Engineer: The target is a FimD/PapC C-terminal domain-containing protein from Chromobacterium, possibly just one domain of it: MVPRRGAVVKAVFKARSGRRVQFSLRHRDGSAVPFGASVEDAAGRPLGIADPQGRTLLLLTQPQGLLAVKWSDGGCTARYKLPPAKPGRHYQRQTLACH

The starting binder is a nanobody, numbered sequentially rather than by an antibody scheme: QVQLVESGGGLVQAGGSLRLSCAASGNLGSLGEMGWYRQTPGSQRELVATIVVRGNRFAGNTNYVDSVKGRFTISGDNAKNTVYLQMSSLKPEDTAVYYCNLYAYDPRLDEVEDYWGQGTQVTVSS

Here is the predicted structure of the unmutated complex.
Amino acid sequence: MVPRRGAVVKAVFKARSGRRVQFSLRHRDGSAVPFGASVEDAAGRPLGIADPQGRTLLLLTQPQGLLAVKWSDGGCTARYKLPPAKPGRHYQRQTLACH
Amino acid sequence: QVQLVESGGGLVQAGGSLRLSCAASGNLGSLGEMGWYRQTPGSQRELVATIVVRGNRFAGNTNYVDSVKGRFTISGDNAKNTVYLQMSSLKPEDTAVYYCNLYAYDPRLDEVEDYWGQGTQVTVSS
Repeated sequence: MVPRRGAVVKAVFKARSGRRVQFSLRHRDGSAVPFGASVEDAAGRPLGIADPQGRTLLLLTQPQGLLAVKWSDGGCTARYKLPPAKPGRHYQRQTLACH
Repeated sequence: QVQLVESGGGLVQAGGSLRLSCAASGNLGSLGEMGWYRQTPGSQRELVATIVVRGNRFAGNTNYVDSVKGRFTISGDNAKNTVYLQMSSLKPEDTAVYYCNLYAYDPRLDEVEDYWGQGTQVTVSS
């Protein structure tokens, strides 16, 4: 069969470009989430790890969502909503309340 | 789709109390936040109080804006899918439209949904 250029089986797999975002994850009292805390999306997919200042650099495929942040004896939840992408900006920074 | 119905607003004298209710018409989601924001004319909506939702239930983790801490209490009733805001020691500056919000992950859509109520007026007279 000669390959048909338009006869592509629709793939269920979605490969999406993402946006780089640095979050600073803070408890209500302003303290950082623990160093090494795992950061997951709402489905439990791993996204990153918090550094000593509670920061994490994530690649996000959705403009809004929820993060589950977990460490050895605890966890917290943070909501995010990204602003519209700005021309010339390679990544964005936000502080999120995690509770 | 989830609908949010607020109730319990009204006119009250300074120092008084009100209880706001917000009933959700569907699942709260596997992970989310539900709670209250308020808005005065000419301003952006501001956070008042939220409670974490986990496994379609209120998880008990709460957050408050500093100006209401110690005066307002958020709580949830899992049987009614309803969040409450108990407002005490009300001040004229608490006068605003109070909006219920549910920000929750829907695993069937693999998306977070942001639901808002229509708002309920709270007016605190001196």

Where do they meet?

Analyst: Every structure and binding effect here is computed, not measured. The site spans target strands carrying Gly65, Leu66, Thr77 and Arg79, and loops carrying Arg28, Ala42, Ala43, Arg45 and His99. The binder's CDR3 supplies two tyrosines that lie against this surface, plus acidic residues that pair with its positive charges. CDR1 adds Leu31 and Glu33, while the framework reaches the target's Arg28 and His99. Each variant is compared with the working design, the best so far.

Engineer: What does the binder mutation Tyr105→Val do, in CDR3?

Analyst: It gives a much poorer predicted binder. Tyr105 rests on the target's Ala42 and Ala43, and with valine there is no reliable placement of the nanobody. A short, branched side chain may be unable to cover those small methyl groups.

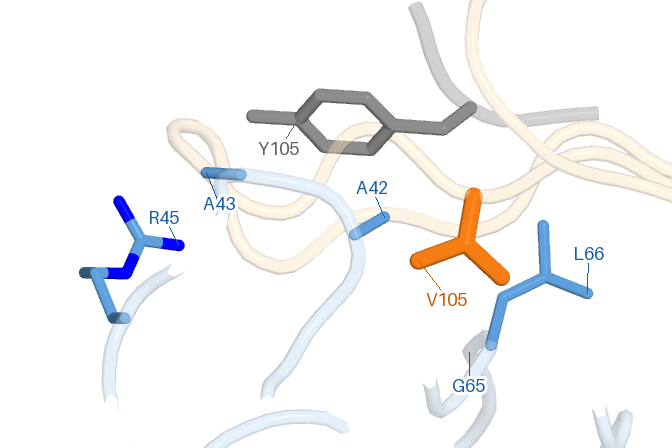
Tyr105→Val overlaid on the earlier pose near Ala42 and Ala43, with the old side chain gray, the new one orange and target residues blue. Each close-up shows one of several predicted models, with close polar atoms joined by dashes; a bond that most other predictions lack is treated as absent in the text.

Engineer: And Val112→Lys with Asp114→Asn, also in CDR3?

Analyst: That variant is far less likely to bind, by the model. Val112 lies against the target's Gly65 and Leu66, and Asp114 forms salt bridges with its Arg79 and Lys81. No dependable pose emerges afterward. Adding a positive charge and removing a negative one plausibly suits this basic surface badly, but the two effects can't be separated.

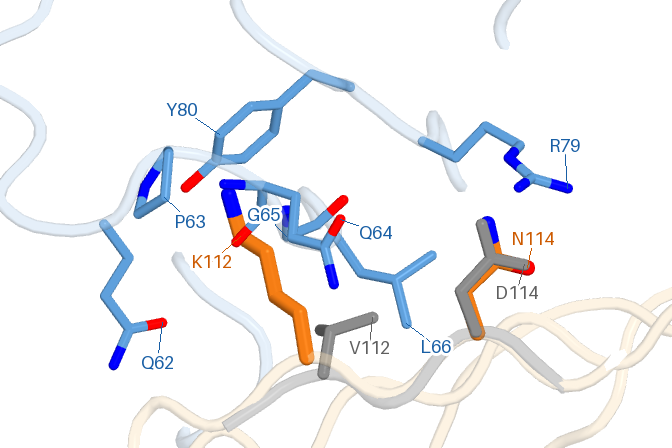
Val112→Lys and Asp114→Asn overlaid on the earlier pose, with the target's Gly65, Leu66 and Arg79.

Engineer: What about Tyr103→Trp in the same loop?

Analyst: The result is a far poorer predicted binder. Tyr103 sits against the target's Gln64, Gly65, Leu66 and Arg79, and hydrogen-bonds to the backbone of its Gly65 and Tyr80. Tryptophan leaves the docking uncertain, perhaps because its larger ring system fits awkwardly.

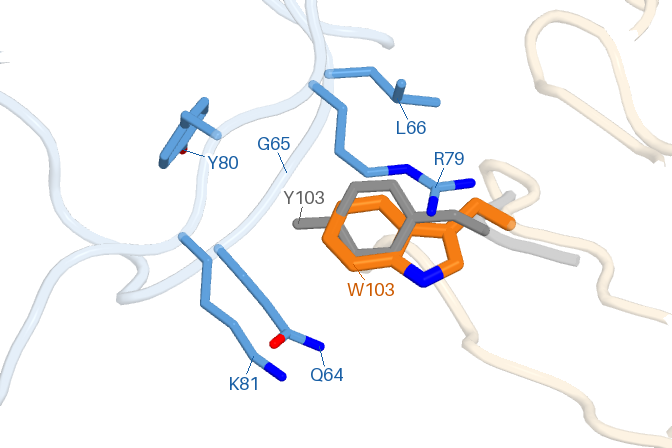
Tyr103→Trp beside the target's Gly65, Leu66, Arg79 and Tyr80.

Engineer: How does Tyr103→Leu fare?

Analyst: It is about as likely to bind, by the model, so the working design keeps tyrosine. Leucine gives up the hydrogen bonds but still touches the target's Leu66 and Arg79, while the binder's Val52 gains contact with the target's Thr77. Well-fitted nonpolar packing can apparently stand in for the ring and hydroxyl.

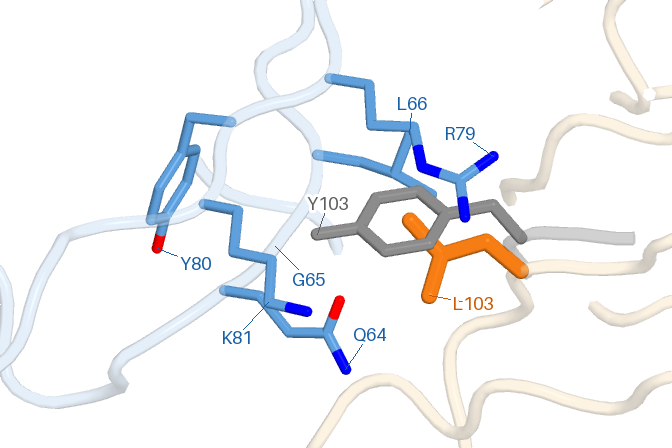
Tyr103→Leu with the target's Gly65, Leu66 and Arg79.

Engineer: And Tyr103→Arg?

Analyst: By the model, it is much less likely to bind, and its orientation is unresolved. Arginine would put a positive charge where tyrosine touches the target's Arg79, so repulsion is a reasonable guess.

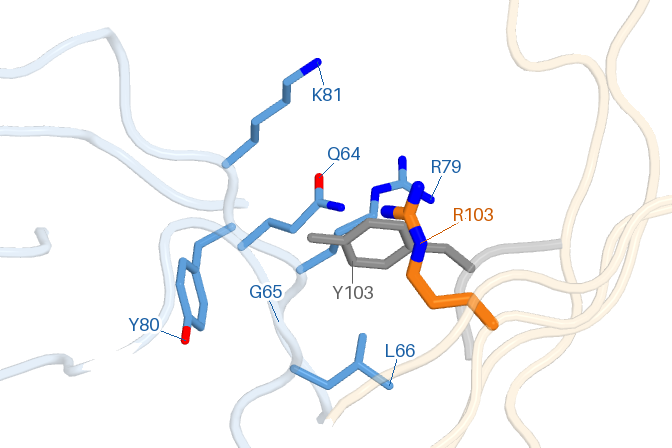
Tyr103→Arg near the target's Leu66, Arg79 and Lys81.

Engineer: What comes of Tyr103→Met together with Asp110→Trp, further along CDR3?

Analyst: A much poorer predicted binder, with no trustworthy pose. Besides replacing the tyrosine, this removes the acid that forms a salt bridge with the target's Arg45. Either mutation could be responsible, so methionine alone can't be judged.

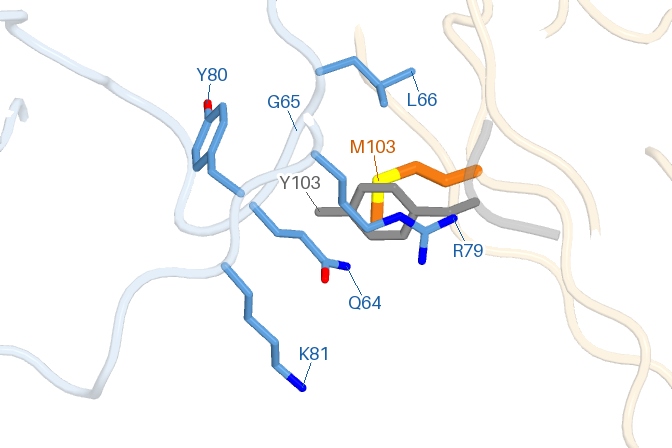
Tyr103→Met with the target's Gly65, Leu66 and Arg79.

Engineer: What does Tyr103→Asn do?

Analyst: This variant is less likely to bind, by the model, and can't be placed with confidence. Asparagine can form hydrogen bonds, but it probably offers too little nonpolar surface to the target's Leu66 and the stem of its Arg79.

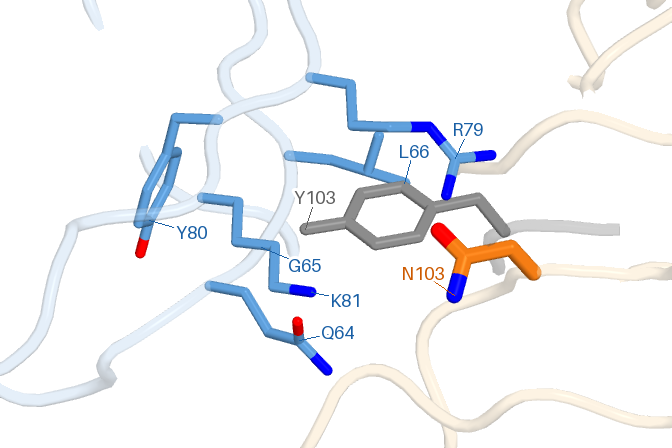
Tyr103→Asn beside the target's Gly65, Leu66 and Arg79.

Engineer: How about Glu111→Gln with Asp114→Glu, both in CDR3?

Analyst: The pair makes a better predicted binder and enters the working design. Position 111 only grazes the target's Gln62, before and after. Glu114 keeps the salt bridges to the target's Arg79 and Lys81. Elsewhere, the binder's Val52 meets the target's Thr77, and its Tyr103 meets Lys81. Glutamate's extra reach may let the loop settle, though neither mutation can be credited alone.

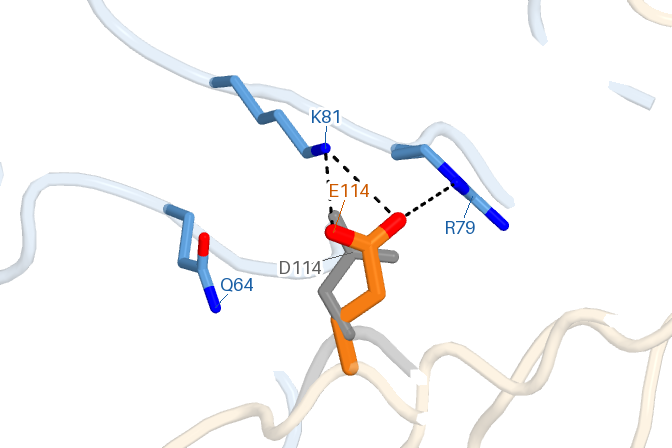
Asp114→Glu with the target's Gln64, Arg79 and Lys81.

Engineer: What happens with Tyr105→Lys?

Analyst: It is a far poorer predicted binder, lacking a convincing pose. A flexible, charged chain seems a bad substitute for a flat ring on the target's Ala42 and Ala43, which offer no countercharge.

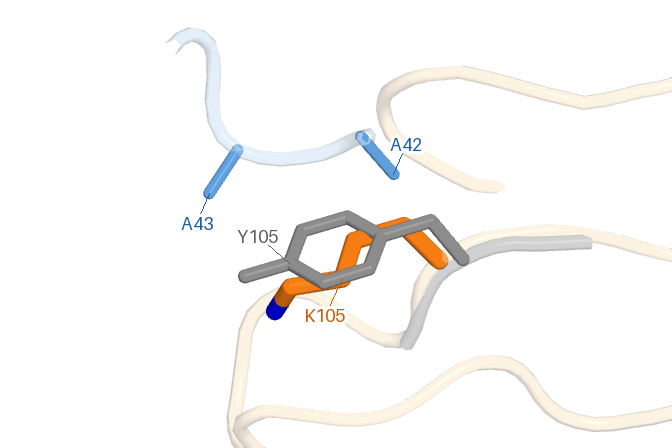
Tyr105→Lys next to the target's Ala42 and Ala43.

Engineer: And Leu31→Ile, in CDR1?

Analyst: The model rates it less likely to bind. Isoleucine keeps leucine's contacts with the target's Ala42, Leu66 and Thr77 and adds Ala68, but the binder's Tyr103 loses touch with the target's Lys81. Branching closer to the backbone might shift the fit, though the contacts don't clearly explain the decline.

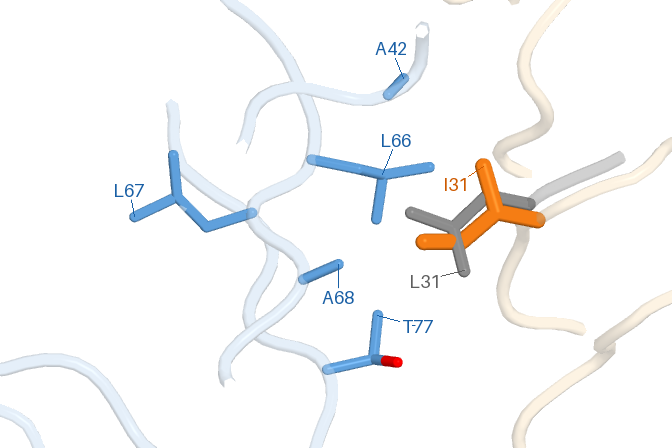
Leu31→Ile among the target's Ala42, Leu66, Ala68 and Thr77.

Engineer: What about Tyr105→Phe?

Analyst: That yields a poorer predicted binder. The ring still covers the target's Ala42 and Ala43. However, the binder's Val52 and Arg54 lose their contacts with the target's Thr77, and its Asn61 loses a hydrogen bond to the backbone of the target's His99. The ring seems to preserve the pose, but why the hydroxyl matters is unclear.

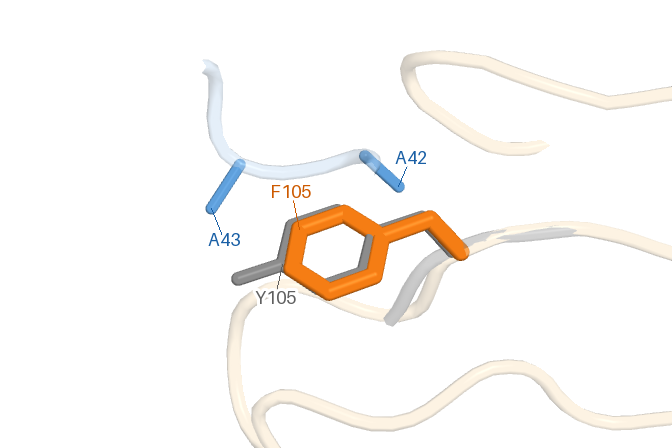
Tyr105→Phe with the target's Ala42 and Ala43.

Engineer: How does Val112→Tyr do?

Analyst: It is much less likely to bind, by the model. Tyrosine retains contact with the target's Gly65 and Leu66, reaches its Ala42 and hydrogen-bonds to the Leu66 backbone. But valine's backbone bond to the target's Gln64 goes, as do the bond from the binder's Asn101 to Arg79 and Tyr103's contacts with Gln64 and Tyr80. The bulky ring probably displaces its neighbors.

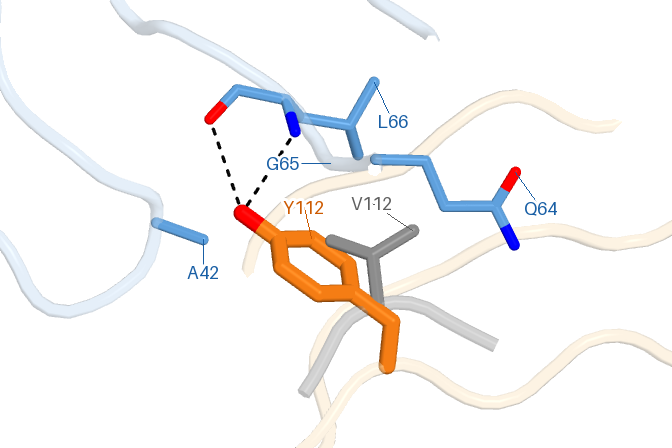
Val112→Tyr beside the target's Ala42, Gln64, Gly65 and Leu66.

Engineer: And Val112→Asn?

Analyst: This one is a better predicted binder, and the working design takes it up. Asparagine stays against the target's Gly65 and Leu66, without the backbone bond to Gln64. The binder's Glu33 trades its salt bridge with Arg79 for contact with Leu66, and its Tyr37 and Arg54 lose hydrogen bonds to Arg79 and Thr77, respectively. A compact side chain may suit the space, but these mostly lost contacts don't account for the gain.

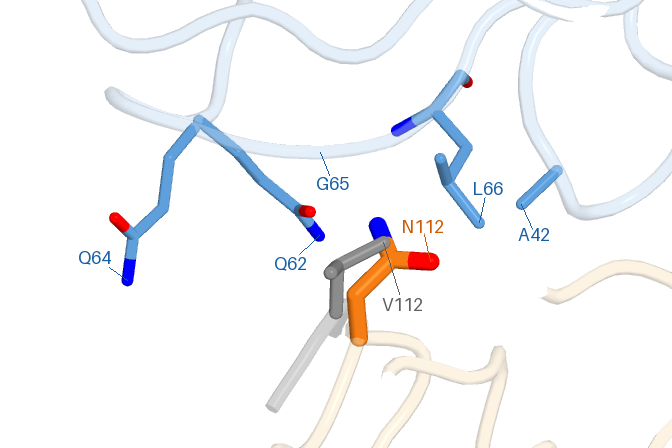
Val112→Asn with the target's Gln64, Gly65 and Leu66.

Engineer: What do Ser30→Phe in CDR1 and Tyr105→Asn do together?

Analyst: They leave the nanobody far less likely to bind, by the model, and its position uncertain. Ser30 only brushes the target's Ala42, whereas Tyr105 covers both Ala42 and Ala43. Losing that ring fits the earlier results, although the new phenylalanine could also interfere.

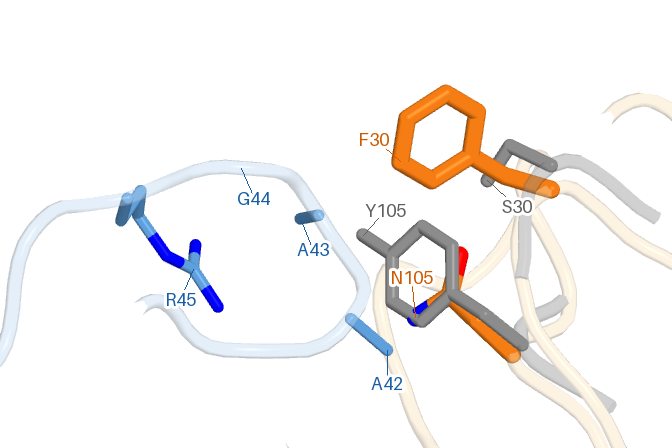
Tyr105→Asn and Ser30→Phe near the target's Ala42, Ala43 and Arg45.

Engineer: What about Ser30→Arg with Tyr103→Trp?

Analyst: The combination is a poorer predicted binder. Arg30 hydrogen-bonds to the backbone of the target's Ala42 and touches Ala43, but sits near the target's like-charged Lys70. Trp103 spreads onto the target's Gln64 and Lys81 while losing tyrosine's bond to Gly65. The binder's Glu33, Tyr37 and Asn101 regain polar links to Arg79, yet its Leu31 and Val52 leave Thr77, and its Asn61 loses the bond to His99. Those gains evidently don't compensate, and blame can't be assigned to either mutation alone.

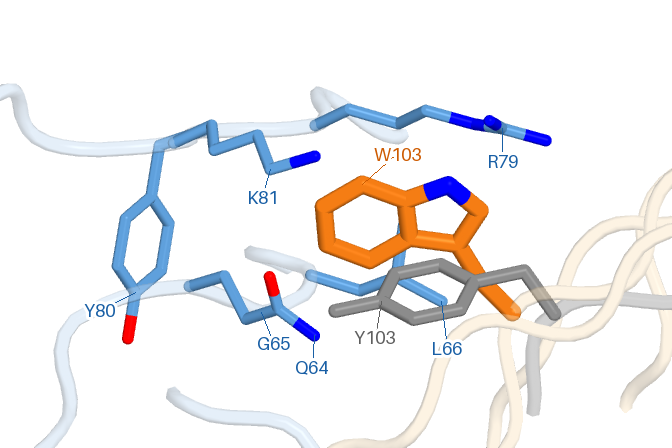
Tyr103→Trp among the target's Gln64, Gly65, Leu66, Arg79 and Lys81.

Engineer: And Val52→Ala, in CDR2, with Tyr103→Ser?

Analyst: By the model, this variant is much less likely to bind, and no credible pose remains. Both mutations shrink a side chain that touches the target: Val52 at Thr77, and Tyr103 at Gly65, Leu66 and Arg79. Lost packing at either or both is the probable cause.

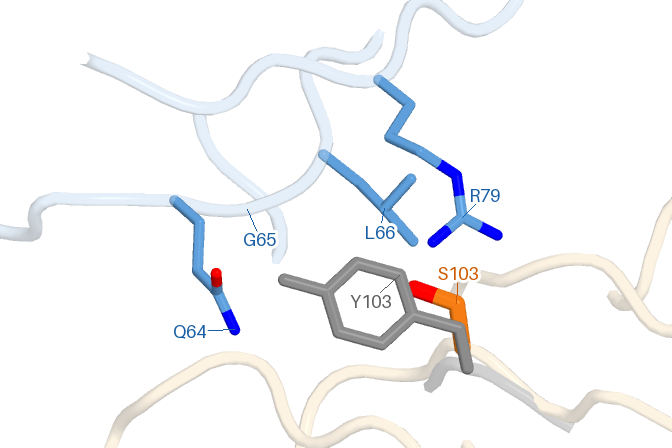
Tyr103→Ser with the target's Gly65, Leu66 and Arg79.

Engineer: What does Glu33→Ile do, in CDR1?

Analyst: It produces a better predicted binder and joins the working design. By this point Glu33 has no salt bridge and simply lies against the target's Leu66. Isoleucine keeps that contact and adds the target's Thr77. Replacing an unpaired charge with a hydrocarbon side chain plausibly suits this largely nonpolar patch.

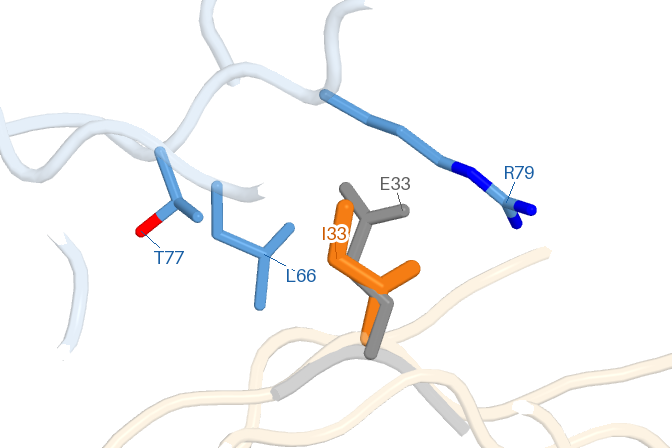
Glu33→Ile beside the target's Leu66, Thr77 and Arg79.

Engineer: How does Tyr103→Ala fare?

Analyst: It is a much poorer predicted binder. Alanine touches only the target's Arg79, abandoning Gly65 and Leu66. The binder's Ile33 and Asn101 pick up contacts with Arg79, and its Asn112 bonds to the target's Gln62. However, its Leu31 leaves Ala68, and its Tyr64 and Asp66 both release the target's Arg28. The gap may let the whole nanobody shift.

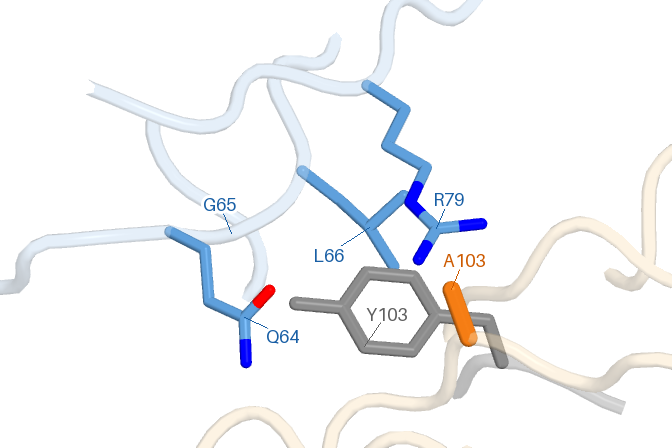
Tyr103→Ala with the target's Gly65, Leu66 and Arg79.

Engineer: And Tyr105→Val on the present working design?

Analyst: Again it is far less likely to bind, by the model, with no settled pose. The mutations gained elsewhere apparently can't make up for removing the ring from the target's Ala42 and Ala43.

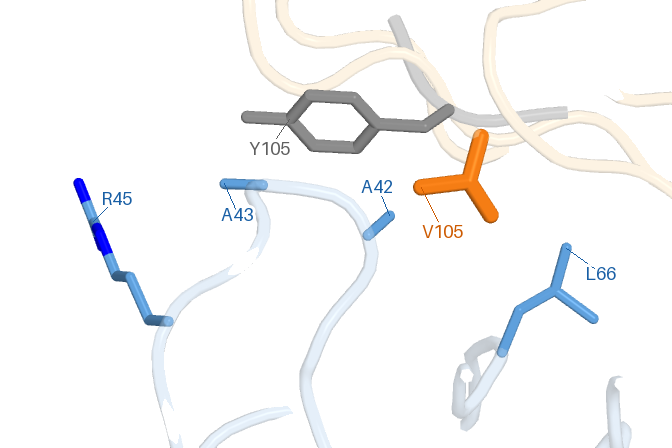
Tyr105→Val near the target's Ala42, Ala43, Arg45 and Leu66.

Engineer: Which design comes out best overall?

Analyst: The one carrying Glu33→Ile, Glu111→Gln, Val112→Asn and Asp114→Glu. It is a far better predicted binder than the start, with a confidently modelled interface.

Its sequence is: QVQLVESGGGLVQAGGSLRLSCAASGNLGSLGIMGWYRQTPGSQRELVATIVVRGNRFAGNTNYVDSVKGRFTISGDNAKNTVYLQMSSLKPEDTAVYYCNLYAYDPRLDQNEEYWGQGTQVTVSS

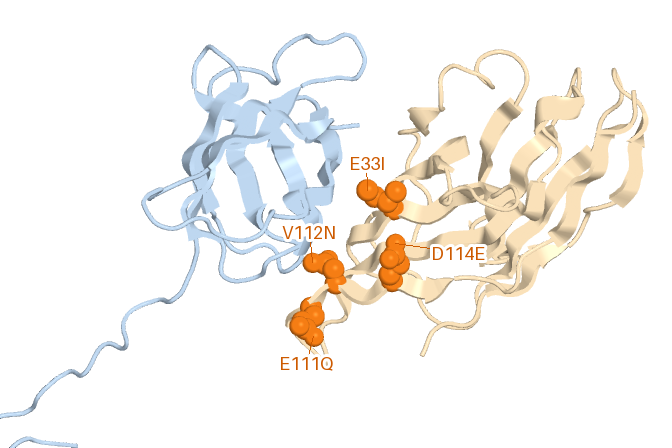
The final complex, with the target pale blue, the binder pale orange and side chains that differ from the start shown as orange spheres.

Engineer: So what does this target want from a binder?

Analyst: The predictions favor nonpolar coverage of the target's Leu66 and Thr77, supplied by the binder's Leu31, Ile33 and Val52. At binder position 103 they favor tyrosine against the target's Leu66 and Arg79, with leucine about equal where it is tried. At 105 they favor tyrosine over the target's Ala42 and Ala43, with even phenylalanine falling short. At 112, compact asparagine does best.

Around that center, the favored design places acids opposite arginines: the binder's Asp110 with Arg45, Glu114 with Arg79, and framework Asp66 with Arg28. Its Asn61 and Asn63 hold the target's His99. Those pairings come from the modelled structure and aren't tested singly.

The predictions disfavor small, positively charged or oversized side chains at 103, loss of the ring at 105, isoleucine at 31 and a bulky ring at 112. They also caution against judging a mutation by its own new contacts, since several variants gain locally while losing their hold elsewhere.